Q: The target is a bacteriophage protein from Mycobacteroides, possibly just one domain of it: MSELTTRARAVLDGVTEGPWEVGENDDEVLSVGAGTFLSDPDDYKSTDLIYSVDLAGIELDSADYAQLQRDAAFVSAARTMLPELIEENERLEREVAALKAGFSKSAFSARDAFGQPSSGLP

The starting design is an 87-residue minibinder: NHVSDEELKEILDKIIAAAKEEFLEKFREQEGDVSTPKLQELIRIKFLGAAKRAYKKWAKENGVKLNRKIFKEVADKHFKKFLALVQ

Structure prediction before any mutation:
Amino acid sequence: MSELTTRARAVLDGVTEGPWEVGENDDEVLSVGAGTFLSDPDDYKSTDLIYSVDLAGIELDSADYAQLQRDAAFVSAARTMLPELIEENERLEREVAALKAGFSKSAFSARDAFGQPSSGLP
Amino acid sequence: NHVSDEELKEILDKIIAAAKEEFLEKFREQEGDVSTPKLQELIRIKFLGAAKRAYKKWAKENGVKLNRKIFKEVADKHFKKFLALVQ
């Protein structure tokens, strides 16, 4: 397992379960929540608030607002994508290891097919 | 269809009061919880959404531009009343 993958798994340990979604009310408060509470107008029961930002004094057509929206979307996407990227990296690491083992085996087989050099053979 | 700030506050007071009654009904049906500051903020975000949807509907029907400052003022006032009813 790579050092990066090990660090990534450590970061995820104990983090609130996904998915994380940007809340529906982005005019007055920008929020990111776990589960459907903030995205479903009829759900009043349970979720976790990951973070929120009061938008008072922030114009909705401003660069600051656009940046807040992009950052929230990133946080939401990253919560889903990071575990998937870790799994894919581990799959690729296994695939490379298998290819390397097969290549080494083929090299040994080529040597055996020619026999052990008696002399003058490179 | 220009509306003065004072007229808008009176209109929003009625609109948001009605949205608050509907919100309260659903909150109680689902046994909502505001026992911690975190839960209060979650419910406030949801309440502001419900109130804003009612305001947007009225504003569209009447050709009136949204006023975020006045909306926030009236909606926060009603949210405090909501908390007093459910705590």

Where do they meet?

A: The binder's first helix lies against the target loop carrying Asp42 and Tyr44. Its second crosses the target's hydrophobic Val29, Phe37 and Leu49, and its third reaches the target's acidic Glu28 and Asp54. All structures and outcomes here are computed, not measured.

Q: What does Phe23Ile do in the binder's first helix?

A: It ranks worse than the start. Phe23 rests against target Tyr44, whereas isoleucine finds no lasting partner, and binder Gln30 loses its hydrogen bond to that tyrosine's backbone.

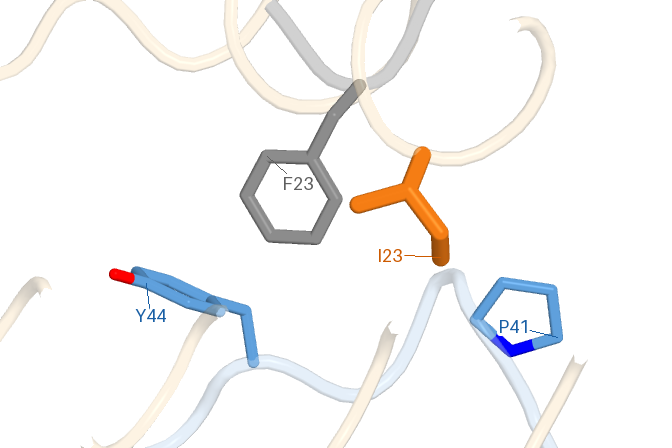
Phe23Ile near target Pro41 and Tyr44, with the old side chain gray, the new one orange and target residues blue. Each close-up shows one of several predicted models, with close polar atoms joined by dashes; the description keeps to bonds found in a majority of the models.

Q: And Lys26Leu, along the same helix?

A: The predicted effect is strongly negative. Lys26 forms a salt bridge with target Asp42 and leans on target Tyr44. Leucine cannot pair with the acid, which may contribute, but the mutant cannot be placed reliably.

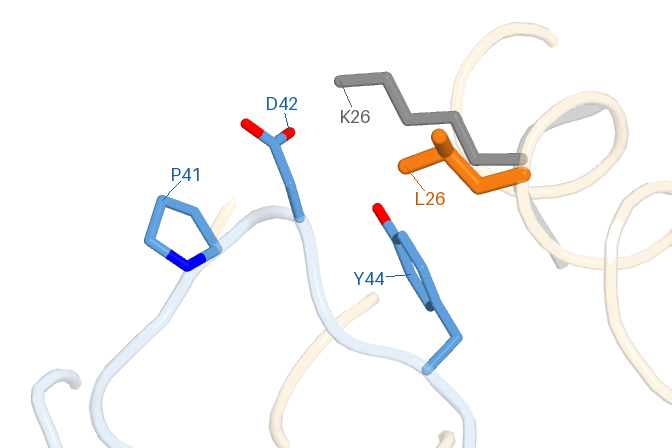
Lys26Leu laid onto the earlier pose, with target Pro41, Asp42 and Tyr44.

Q: What about Arg53Glu/Lys56Phe/Arg68Leu?

A: This mutant ranks far worse, and its placement is uncertain. The original side chains pair with target Glu24, Asp27 and Glu28 respectively, and Arg68 also hydrogen-bonds to the backbone of target Asp27, Leu55 and Ile58. Stripping positive charge from beside an acidic patch is a plausible cause, though no single change can be blamed.

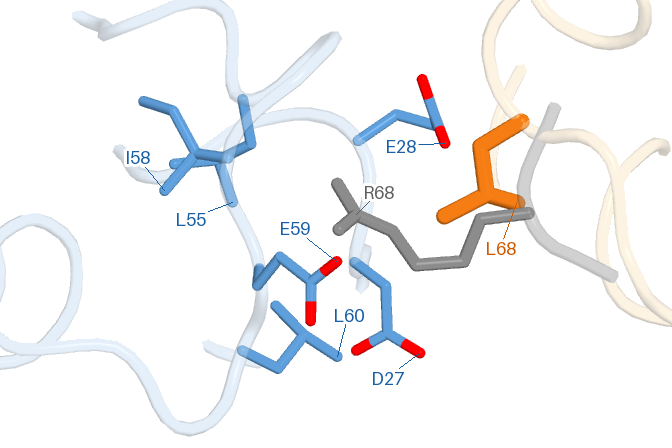
Arg68Leu with target Asp27, Glu28, Leu55, Ile58 and Leu60.

Q: How does Lys46Trp fare in the second helix?

A: It is predicted to impair binding severely. Lys46 reaches into a target loop, donating hydrogen bonds to the backbone of Phe37, Asp40 and Asp43. Tryptophan may be too bulky there, although no dependable structure emerges to show it.

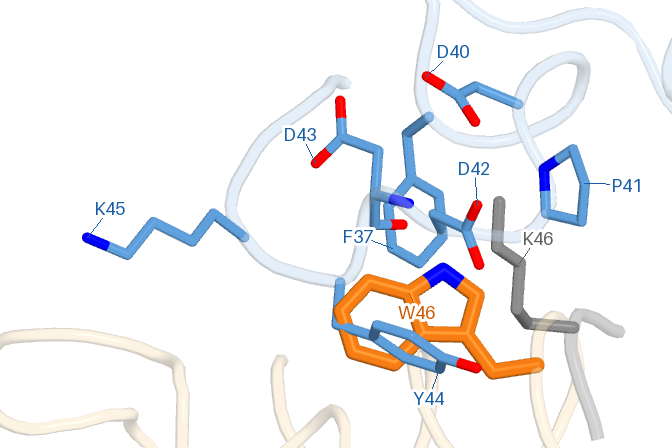
Lys46Trp laid onto the earlier pose, with target Phe37, Asp40, Asp43 and Tyr44.

Q: And Phe23Leu/Lys26Val/Ile45Gln?

A: The predicted effect is heavily negative, and the binding arrangement is unresolved. Both side chains altered in the first helix originally touch target Tyr44, while Ile45 nestles among target Val29, Leu38 and Leu49. Polar glutamine probably suits that greasy patch poorly, but its share is unknown.

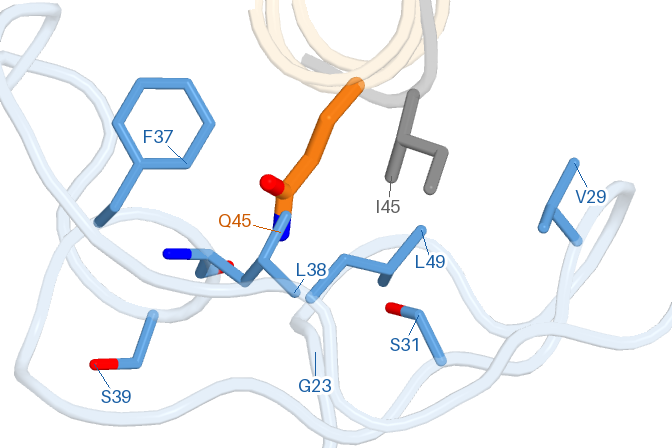
Ile45Gln laid onto the earlier pose, with target Val29, Phe37, Leu38 and Leu49.

Q: What comes of Glu31Gly/Lys60Glu/Lys72Arg?

A: It is predicted to improve binding and becomes the best design so far, so all three changes carry forward. In the third helix, Arg72 keeps lysine's salt bridge to target Asp54 and also engages target Glu28 through both charge and backbone. Gly31, in a loop, only grazes target Lys45, and position 60 has no lasting contact either way. Arginine's broad hydrogen-bonding tip may explain the gain, but its effect is not isolated.

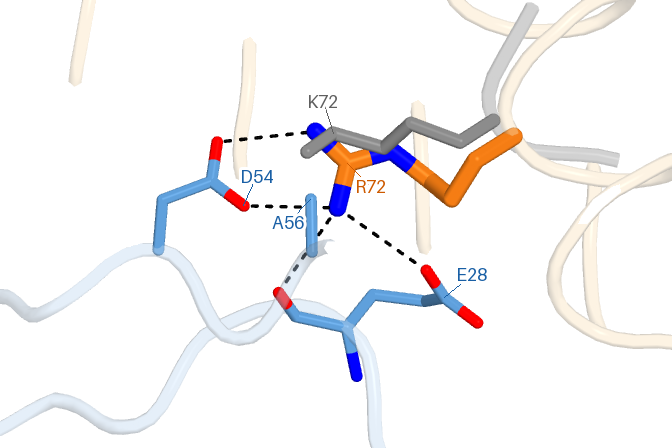
Lys72Arg with target Glu28, Asp54 and Ala56.

Q: On that background, what does Lys26Trp/Ile43Asp/Lys56Arg do?

A: It ranks about level, so it is not kept. Trp26 stays against target Tyr44 but gives up the bridge to target Asp42. Asp43 on the binder hydrogen-bonds to that tyrosine, and Arg56 pairs with target Asp27. Gains and losses may cancel.

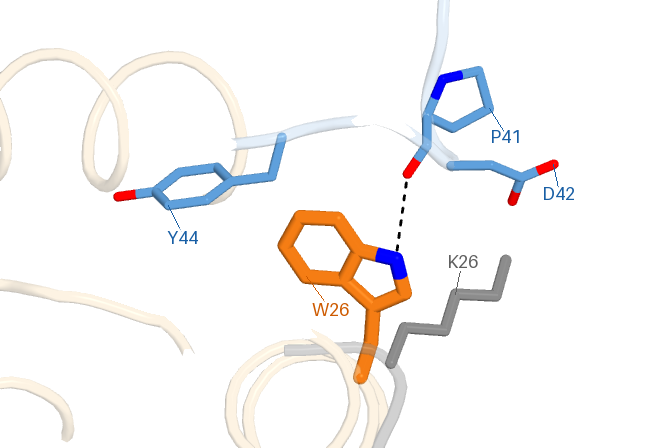
Lys26Trp with target Pro41, Asp42 and Tyr44.

Q: And Phe23Met/Lys46Glu/Arg68Met?

A: It ranks far below the best design so far. The binder shifts, Met23 leaves target Tyr44, and Met68 loses arginine's backbone hydrogen bonds and its bridge to target Glu28. Glu46 pairs with target Lys45 but sits near the like charge of target Asp43. Any of these could contribute.

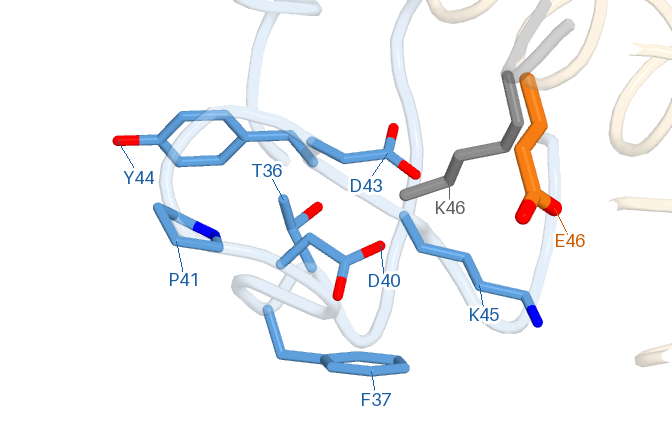
Lys46Glu with target Phe37, Asp40, Asp43 and Lys45.

Q: What about Gln30Arg/Lys38Arg/Leu48Asn?

A: The predicted effect is negative. Arg30 gains a salt bridge to target Asp40 but forfeits glutamine's hydrogen bonds to the backbone of target Asp42 and Tyr44. Arg38 adds a backbone bond to target Leu49, while Asn48 loses leucine's faint contact with target Glu28 and Val29. The new bonds apparently do not cover the combined cost.

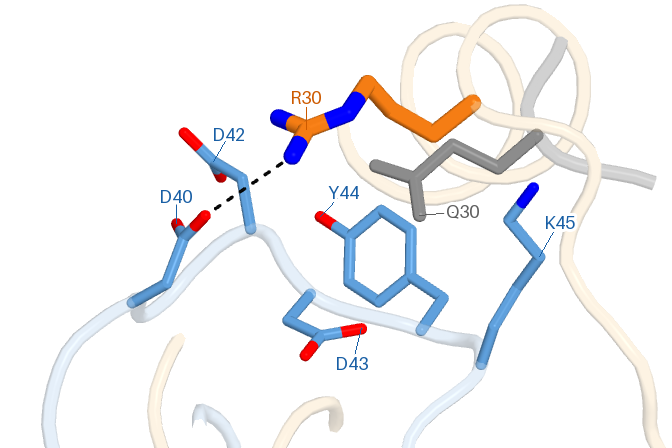
Gln30Arg with target Asp40, Asp42, Tyr44 and Lys45.

Q: How about Gly31Leu in the binder's loop?

A: The predicted effect is neutral, and glycine stays. Leu31 meets target Tyr44 with its side chain and backbone, but binder Phe23 and Lys26 lose touch with that ring, suggesting an even trade.

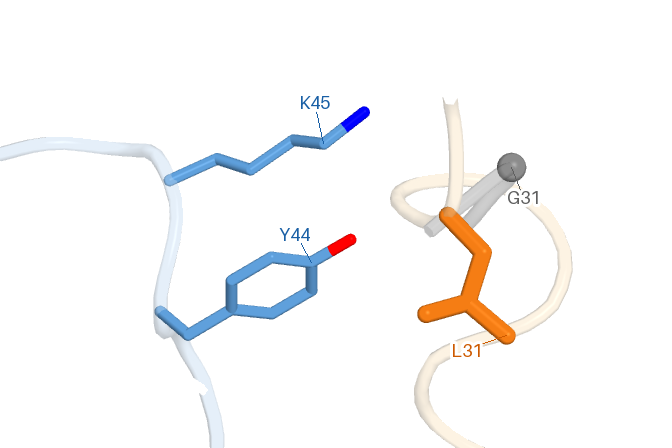
Gly31Leu with target Tyr44 and Lys45.

Q: And Phe71Val in the third helix?

A: That is predicted to impair binding. Phe71 lies against target Glu28, which the shorter valine apparently cannot reach. Binder Lys52 also loses its bridge to Glu28 and picks up target Asp26.

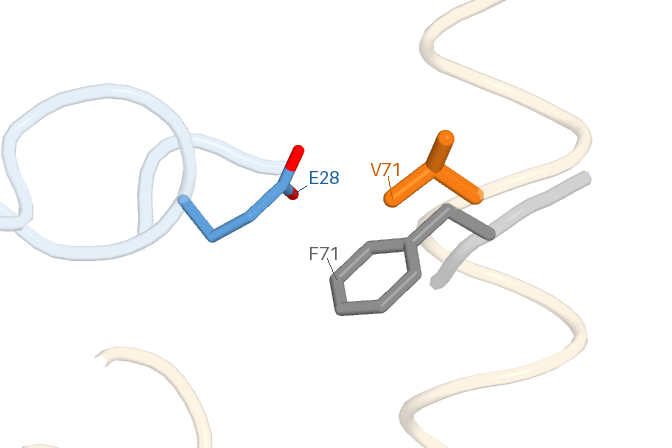
Phe71Val with target Glu28.

Q: What does Lys26Arg do?

A: The ranking hardly moves, so lysine remains. Arginine preserves the bridge to target Asp42 and the contact with target Tyr44. Its added hydrogen bond to the tyrosine brings no clear benefit.

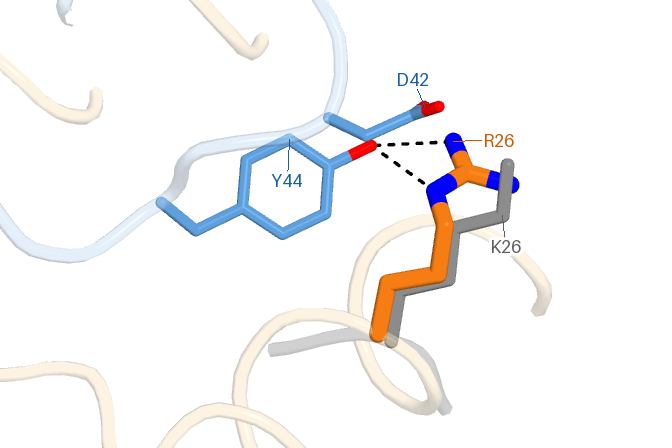
Lys26Arg with target Asp42 and Tyr44.

Q: And Gln30Asp/Lys52Arg/Arg68Leu?

A: The predicted effect is sharply negative. Arg52 keeps lysine's bridges to target Asp27 and Glu28, but Asp30 loses glutamine's bonds to the backbone of target Asp42 and Tyr44. Leu68 merely brushes target Glu28 and Leu60, with arginine's polar network gone. Every mutant lacking Arg68 fares badly, though each also carries other changes.

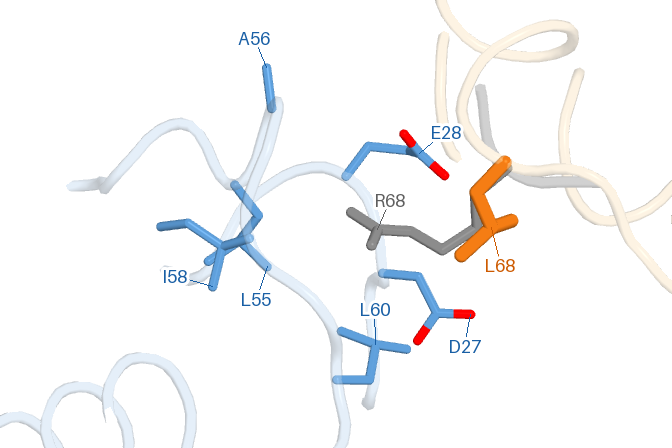
Arg68Leu with target Asp27, Glu28, Leu55, Ile58 and Leu60.

Q: How does Phe23His compare?

A: It ranks about the same and is not adopted. Histidine lies against target Tyr44 as phenylalanine does, so a more polar ring seems tolerated.

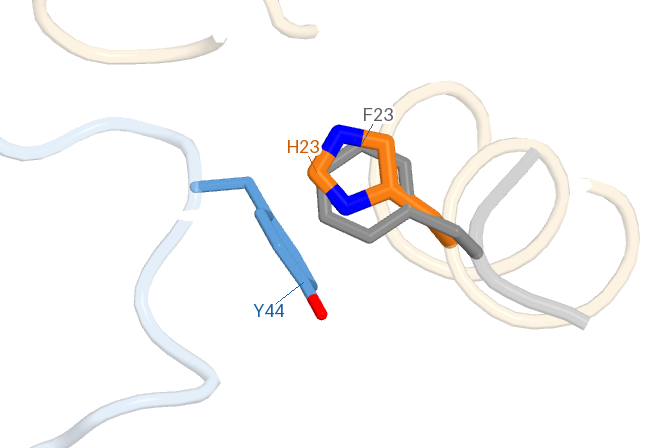
Phe23His with target Tyr44.

Q: What about Lys46Asn?

A: Predicted binding is essentially unchanged, and lysine is retained. Asparagine loses the backbone bonds to target Phe37 and Asp40 and only skims target Pro41 and Tyr44. Those bonds thus seem dispensable, so tryptophan's penalty may owe more to its bulk.

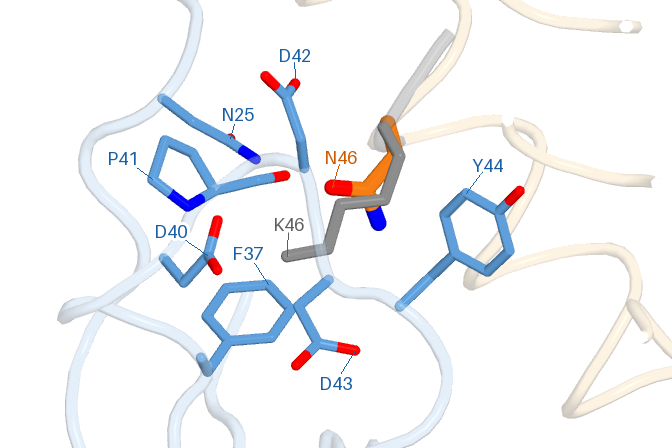
Lys46Asn with target Phe37, Asp40, Pro41 and Tyr44.

Q: And Lys52Arg alone, in the second helix?

A: The predicted effect is negligible, so it is left out. Arginine keeps the bridge to target Asp27 but drops the bonds to target Asp26 and Glu28. This points toward positions 30 and 68 as the source of the earlier loss with Gln30Asp/Lys52Arg/Arg68Leu.

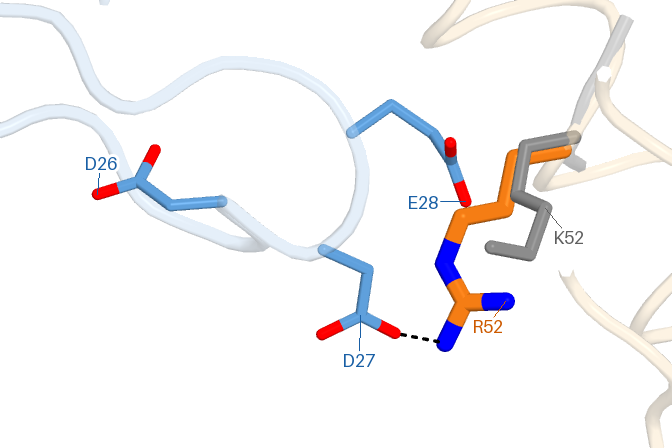
Lys52Arg with target Asp26, Asp27 and Glu28.

Q: What happens with Phe23Ala?

A: It ranks better and becomes the best design so far. Alanine still touches target Tyr44, so no ring is required, although binder Lys38 and Glu41 lose contact with target Leu49. A small, helix-favoring residue may settle more easily than branched isoleucine, but the contacts do not explain the gain.

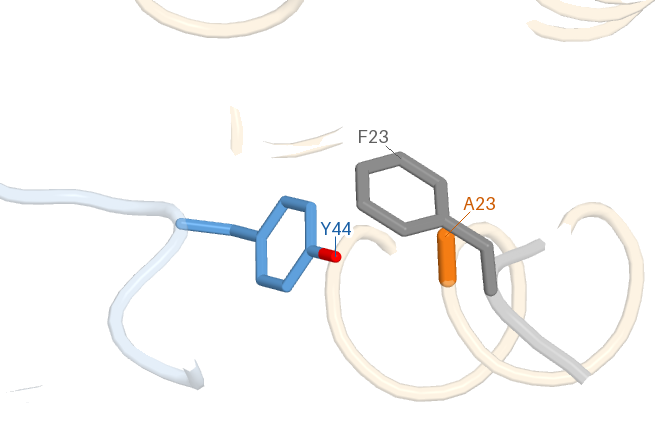
Phe23Ala with target Tyr44.

Q: And Lys56Arg, with Ala23 in place?

A: It ranks no differently to speak of, and lysine stays. Both side chains pair with target Asp27, and arginine's additional hydrogen bond to target Asn25 appears to add little.

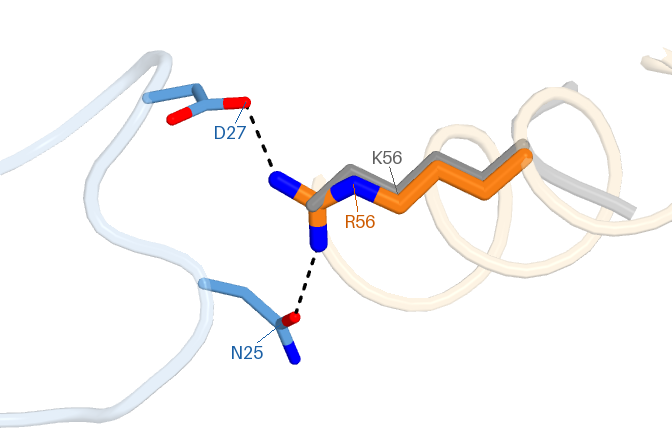
Lys56Arg with target Asn25 and Asp27.

Q: Which design is best overall?

A: The one carrying Phe23Ala/Glu31Gly/Lys60Glu/Lys72Arg, which ranks far better than the start and has a confidently predicted interface: NHVSDEELKEILDKIIAAAKEEALEKFREQGGDVSTPKLQELIRIKFLGAAKRAYKKWAEENGVKLNRKIFREVADKHFKKFLALVQ

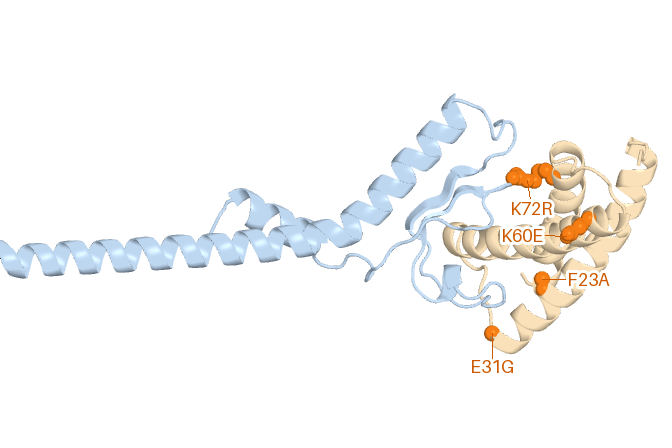
The final complex, with the target pale blue, the binder pale orange and side chains that differ from the start as orange spheres.

Q: What does this target want from a binder?

A: The predictions favor positive side chains facing the target's Asp27, Glu28 and Asp54: lysine or arginine at binder positions 52 and 56, and arginine at 68 and 72, although the evidence for those last two comes from combined changes. Beside them, binder Phe71 is preferred over valine.

Around the target's Asp42 and Tyr44, they favor a small Ala23, lysine or arginine at 26, and Gln30 bonding to the backbone. Trp26 is tolerated alongside other changes. Binder position 46 accepts lysine or asparagine. The binder's hydrophobic Leu42 and Ile45 cover the target's Phe37 and Leu49, though neither is varied alone.

The predictions argue against isoleucine at binder position 23, leucine at 26 and tryptophan at 46. Less certainly, they disfavor glutamine at 45, an acid at 30 or 46, and hydrophobic replacements for Arg68.